# A minibinder at the strand edge of an acyl-CoA thioesterase

The starting design is a 67-residue minibinder whose first strand pairs with an exposed strand of its target, an acyl-CoA thioesterase from a Deltaproteobacteria bacterium. All structures and binding outcomes described here come from prediction rather than experiment.

Target sequence: MAAFEHRLRVRFQHTDPAGIVFFANIFVYCHEAFEEFLRAGGLPLEEFLSGKRKQVLPLGHAEADFKRPFRYGTLVTVRVSVGRVGERSFRLEYELSDEAGEQLATAATAHIAVDRATGQSTALDPQLKSFLEKYARPA

Starting binder: GYYATEGKAFIVPLKDESQDLINLKYYIAYMMDKDGELYKFIERNGIPTQLPVTDEDRKLAKKYKLN

Binder Gly7, Ala9 and Ile11 form backbone hydrogen bonds with target Phe66, Ala64 and Ala62, respectively. The binder's sheet covers target Phe22, Phe23 and Phe66, while a loop bearing binder Leu21 and Ile22 lies along target Pro58 to His61. Replacements always refer to the binder.

## The binder loop and the target's aromatic patch

The first variant, Asp20Tyr with Ile22Trp, is predicted to enhance affinity. Asp20 only grazes target Gly60, whereas Tyr20 lies against target Pro58, Ile112 and Val114. Trp22 trades target Leu59 and His61 for Val56 and Pro58, and binder Leu21 takes over the backbone bond to Leu59. The two rings plausibly bury more nonpolar surface, and both are carried forward.

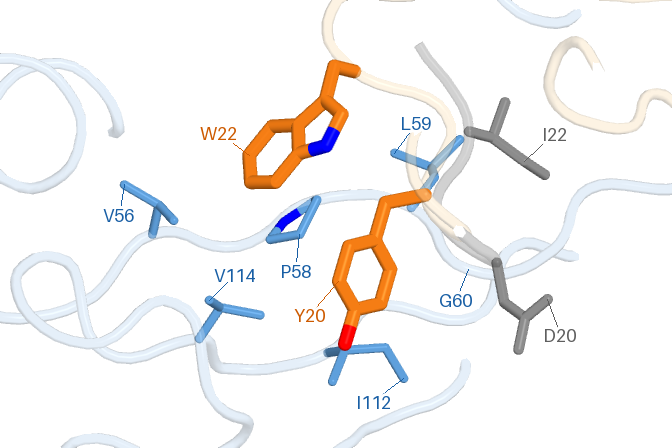
Ile22Trp and Asp20Tyr near target Val56, Pro58, Ile112 and Val114, with old side chains gray, new ones orange and target residues blue. The close-ups each come from a single predicted structure, whose polar contacts are dashed; the text counts only contacts that most of the models share.

Gln19Gly with Met31Phe is neutral for predicted binding. Position 19 has no lasting contact either way, and Phe31 meets target Phe23 and Phe66 as methionine does. Binder Tyr20 loses its contacts while others form near the binder's N-terminus, perhaps in compensation. Neither replacement is kept.

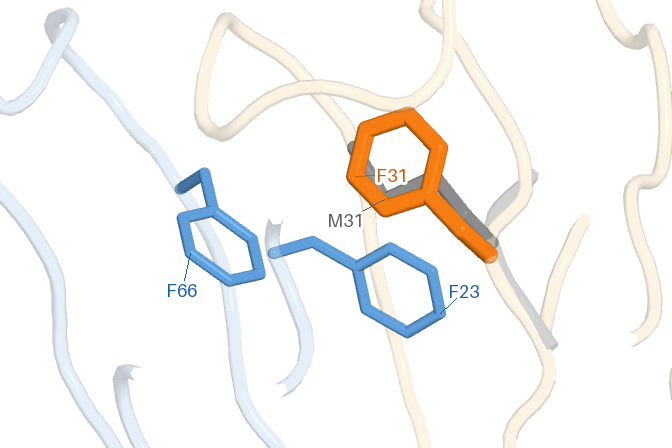
Met31Phe beside target Phe23 and Phe66.

After Tyr3Arg, Ala9Lys and Tyr64Gly, predicted affinity stands far below that of the best design so far. The original residues touch target Ile20, the Phe23–Phe66 pair and His61, respectively, but the variant cannot be placed reliably. Burying a lysine among phenylalanines is one likely difficulty.

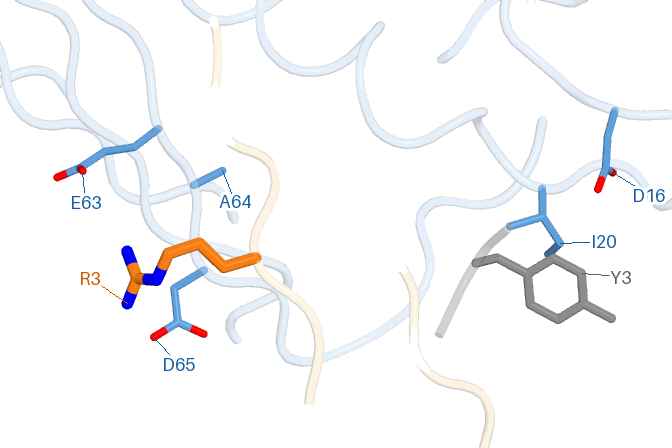
Tyr3Arg, overlaid on the earlier pose, near target Asp16 and Ile20.

Combining Val12Arg, Met31Phe and Glu43Val helps modelled binding. Position 12 makes no stable contact before or after, and position 31 keeps its partners. Val43 rests against target Phe22, which glutamate only skims. Since Met31Phe also appears in a neutral variant, this new nonpolar contact is a plausible source of the gain. All three are adopted.

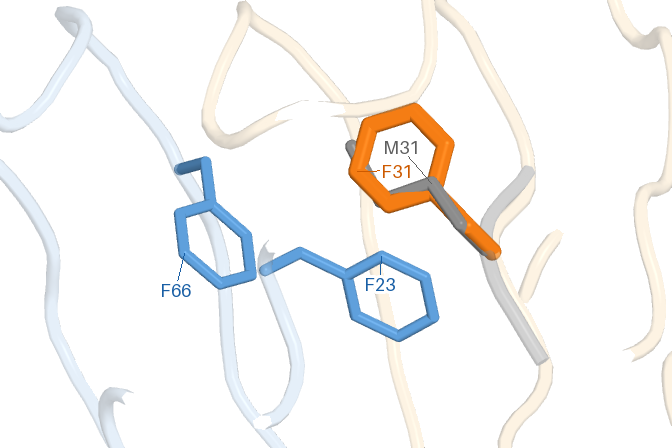
Met31Phe with target Phe23 and Phe66.

## The paired strands and their surroundings

The Lys8Glu, Ile11Glu and Leu24Ile variant is a much weaker predicted binder than the best design so far. No dependable complex emerges. Lys8 forms a salt bridge with target Asp65, which glutamate would probably repel, and Ile11 lies against target Phe27 and Ala62, a poor setting for charge. The effect of altering Leu24, beside target His31 and Leu59, cannot be separated.

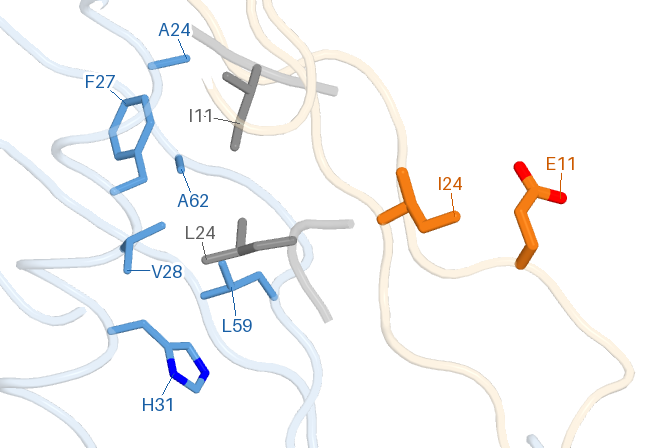
Ile11Glu and Leu24Ile, overlaid on the earlier pose, near target Phe27, His31, Leu59 and Ala62.

Ala9Leu with Ala29Leu reduces computed affinity. Both alanines face target Phe23. The leucines reach further, both to target Ala24, but Leu9 gives up target Phe66 and binder Leu24 leaves target Leu59. Added bulk may disturb an already close fit.

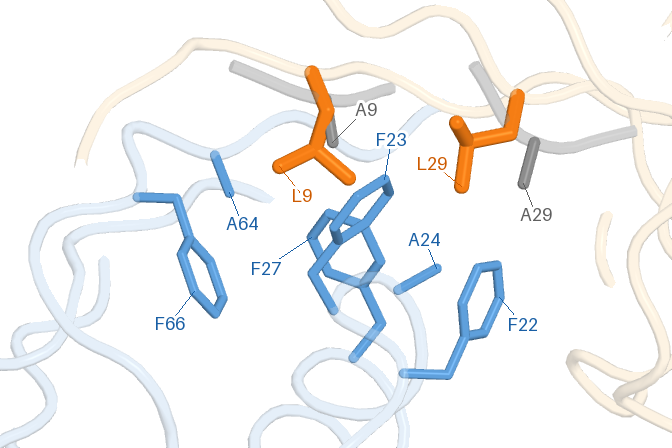
Ala9Leu and Ala29Leu among target Phe22, Phe23, Ala24 and Phe27.

Tyr20Gln with Phe41Met is strongly unfavorable for predicted binding. Met41 retains target Phe22 and Phe23, but Gln20 holds none of the tyrosine's partners. Binder Leu21 also loses its bond to target Leu59, and binder Trp22 leaves target Val56, suggesting that the loop shifts as a unit.

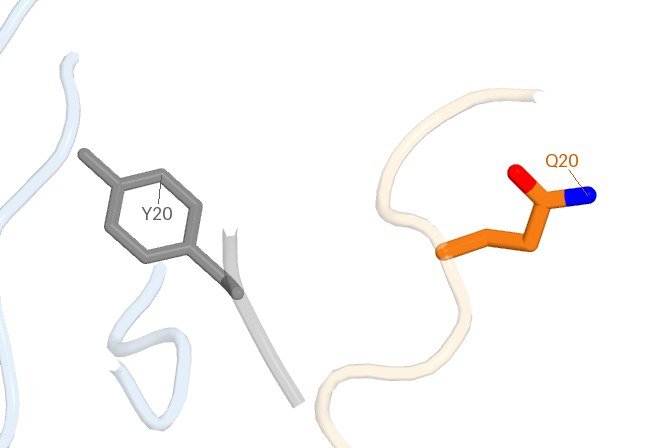
Tyr20Gln, with the old binder overlaid on the new pose and no target residue near enough to show.

With Tyr2Pro, Lys25Asn and Lys65Leu, predicted affinity rises above that of the best design so far. Pro2 gives up the tyrosine's contact with target Phe22 and merely brushes target Phe23, while positions 25 and 65 stay clear of the target. The contacts do not explain the gain. All three replacements are retained.

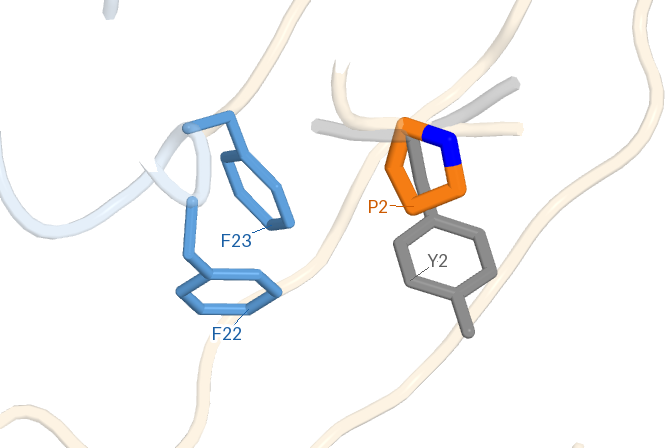
Tyr2Pro near target Phe22 and Phe23.

Ala29Ile with Gly46Leu greatly hinders modelled binding. Ile29 extends beyond target Phe23 to Ala24 and Phe27, but Leu46 loses the glycine's backbone hydrogen bond to target Asn25, and binder Val43 leaves target Phe22. Crowding is possible, as is a loop conformation that only glycine adopts easily.

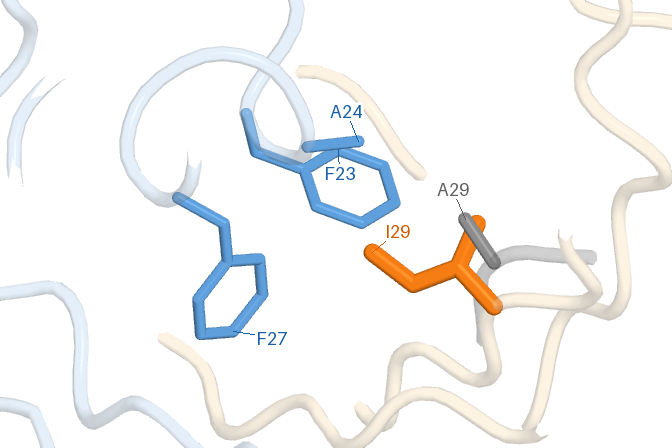
Ala29Ile against target Phe23, Ala24 and Phe27.

The Ala9Val, Phe10Ile and Phe31Asp variant is predicted to bind far more weakly than the best design so far. Val9 adds target Phe27, and position 10 moves from target Glu63 to His61. Asp31 abandons target Phe23 and Phe66, and a carboxylate beside these rings is probably costly.

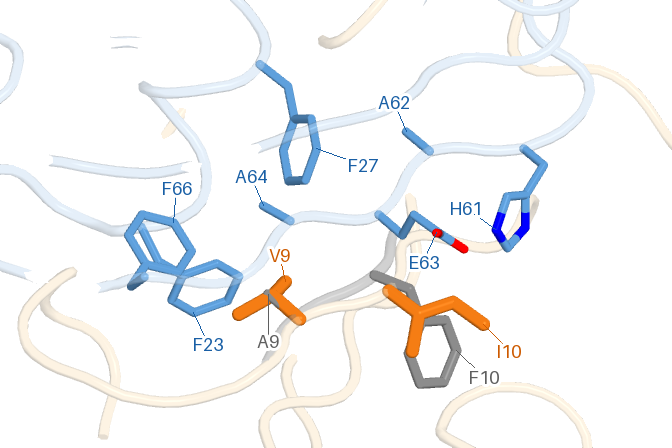
Ala9Val and Phe10Ile by target Phe23, Phe27, His61 and Glu63.

## The surface around target Pro58 and the neighboring strand

Pro2Tyr, Arg12Val and Tyr20Asp, all reversions, together lower computed affinity. Tyr2 regains target Phe22, and Val12 drops a marginal contact with target Gly60. Asp20 leaves the surface around target Pro58, and the bond from binder Leu21 to target Leu59 disappears, as it does with glutamine at position 20.

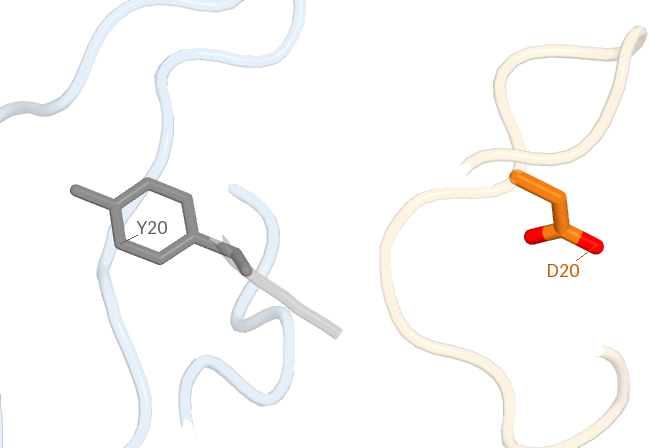
Tyr20Asp, with the old binder overlaid on the new pose and no target residue within drawing range.

Tyr20Leu with Trp22Val is unfavorable for predicted binding. Leu20 makes only glancing contacts. Val22 exchanges target Val56, Pro58 and Val114 for Leu59, reclaiming the backbone bond from binder Leu21. The loop thus resembles the starting design, suggesting that nonpolar character alone is insufficient.

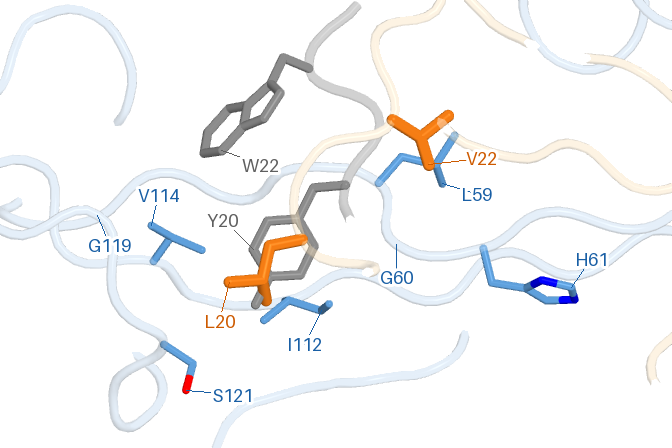
Tyr20Leu and Trp22Val near target Leu59, Ile112 and Val114.

Following Lys8Ile, Phe10Met and Tyr30Phe, modelled affinity falls far below that of the best design so far. Ile8 lies closer to target Asp65 but cannot pair with its charge, Met10 shifts from target Glu63 to His61, and position 30 still only grazes target Phe23. Binder Tyr20 also loses its contacts, although the neutral variant shows that this need not be decisive.

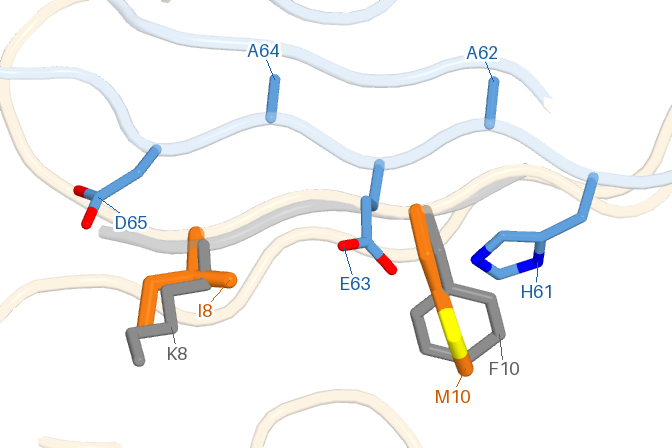
Phe10Met and Lys8Ile along target His61, Glu63 and Asp65.

Ile11Phe, Ala29Met and Phe41Val together severely hinder predicted binding. Phe11 keeps its backbone bond but turns from target Phe27 toward Leu59 and His61, while Met29 spreads to target Ala24 and Phe27. Val41 still touches target Phe22 and Phe23, though binder Val43 loses the former. Redistributing bulk seems to spoil the fit.

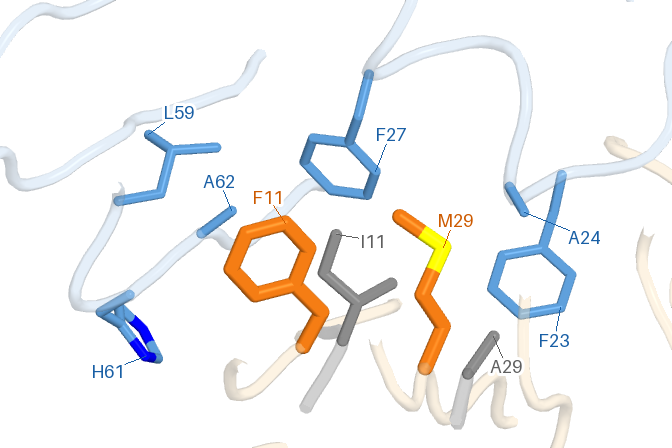
Ile11Phe and Ala29Met among target Phe23, Phe27, Leu59 and His61.

## The sheet face and the adjoining loop

Set against the best design so far, the Ala9Val, Ala29Ser and Val43Tyr variant is a much weaker predicted binder. Val9 again adds target Phe27, Ser29 puts a hydroxyl beside target Phe23, and Tyr43 gains target Ala24 and a hydrogen bond to target Asn25. These additions apparently fail to offset losses elsewhere, including binder Phe10 against target Glu63.

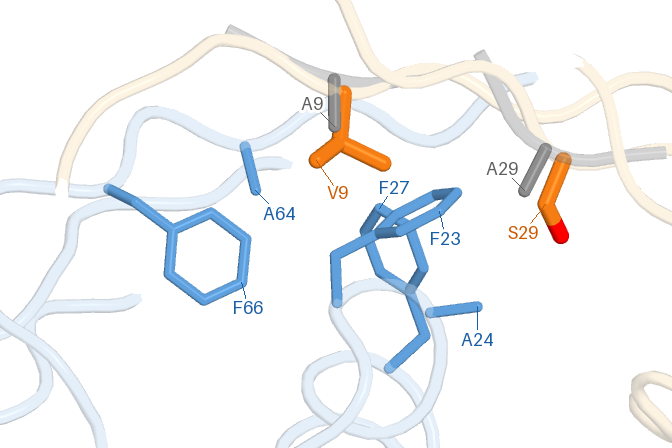
Ala9Val and Ala29Ser near target Phe23, Phe27 and Phe66.

Pro2Asp with Ala9Phe reduces modelled affinity. Asp2 gives up a faint contact with target Phe23. Phe9 keeps the alanine's partners and adds target Ala24, Ile26 and Phe27, so the site can admit a ring, but broader contact brings no evident benefit.

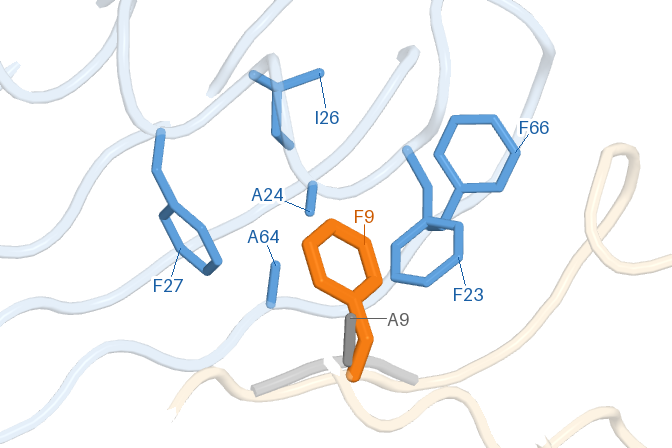
Ala9Phe among target Phe23, Ile26, Phe27 and Phe66.

Phe10Leu with Leu21Arg is highly unfavorable for computed binding. Leu10 only skims the strand where phenylalanine covers target Glu63. Arg21 loses both the backbone bond and the nonpolar contact with target Leu59, and binder Tyr20 leaves target Ile112 and Val114. Strand and loop both appear to loosen.

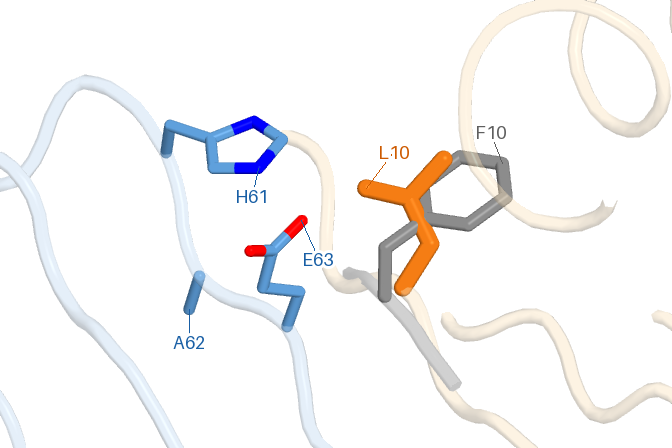
Phe10Leu beside target His61, Ala62 and Glu63.

After Tyr20Phe and Trp22Leu, predicted affinity stands below that of the best design so far. Phe20 finds no stable partner, and Leu22 moves to target Leu59, Gly60 and His61, taking the backbone bond from binder Leu21. A ring at position 20 therefore seems insufficient, though the missing hydroxyl and the missing tryptophan cannot be told apart.

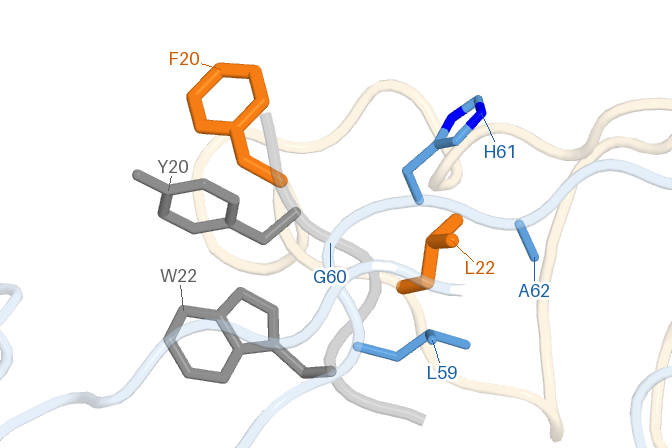
Trp22Leu and Tyr20Phe, with the old binder overlaid on the new pose, near target Leu59, Gly60 and His61.

## The interface as a whole

The best design overall carries Tyr2Pro, Val12Arg, Asp20Tyr, Ile22Trp, Lys25Asn, Met31Phe, Glu43Val and Lys65Leu. It is predicted to bind far better than the starting design, with a confidently modelled interface.

Final binder: GPYATEGKAFIRPLKDESQYLWNLNYYIAYFMDKDGELYKFIVRNGIPTQLPVTDEDRKLAKKYLLN

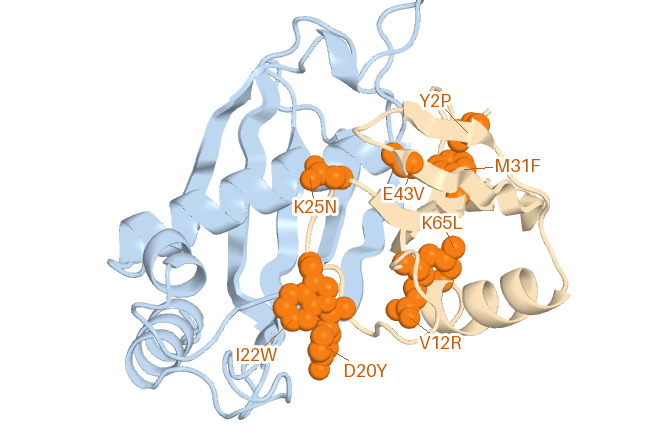
The final complex, with the target pale blue, the binder pale orange and side chains that differ from the start as orange spheres.

Every variant changes several residues, so individual preferences remain inferences. The predictions favor backbone pairing with target Ala62, Ala64 and Phe66, using alanine at binder position 9, phenylalanine at 10 and isoleucine at 11. Over target Phe22 and Phe23 they favor a nonpolar face, with a small Ala29 beside Phe31, Phe41 and Val43, and they retain binder Gly46 for its bond to target Asn25. In the binder loop they favor Tyr20 and Trp22 together, covering target Val56, Pro58, Ile112 and Val114, with Leu21 bonded to target Leu59.

They disfavor charge at binder positions 9, 11, 21 and 31, an acid facing target Asp65, and smaller residues in place of the loop's aromatic pair. Enlarging binder Ala9 or Ala29 is also best avoided, since each variant that does so is predicted to bind more weakly, even when it touches more of the target.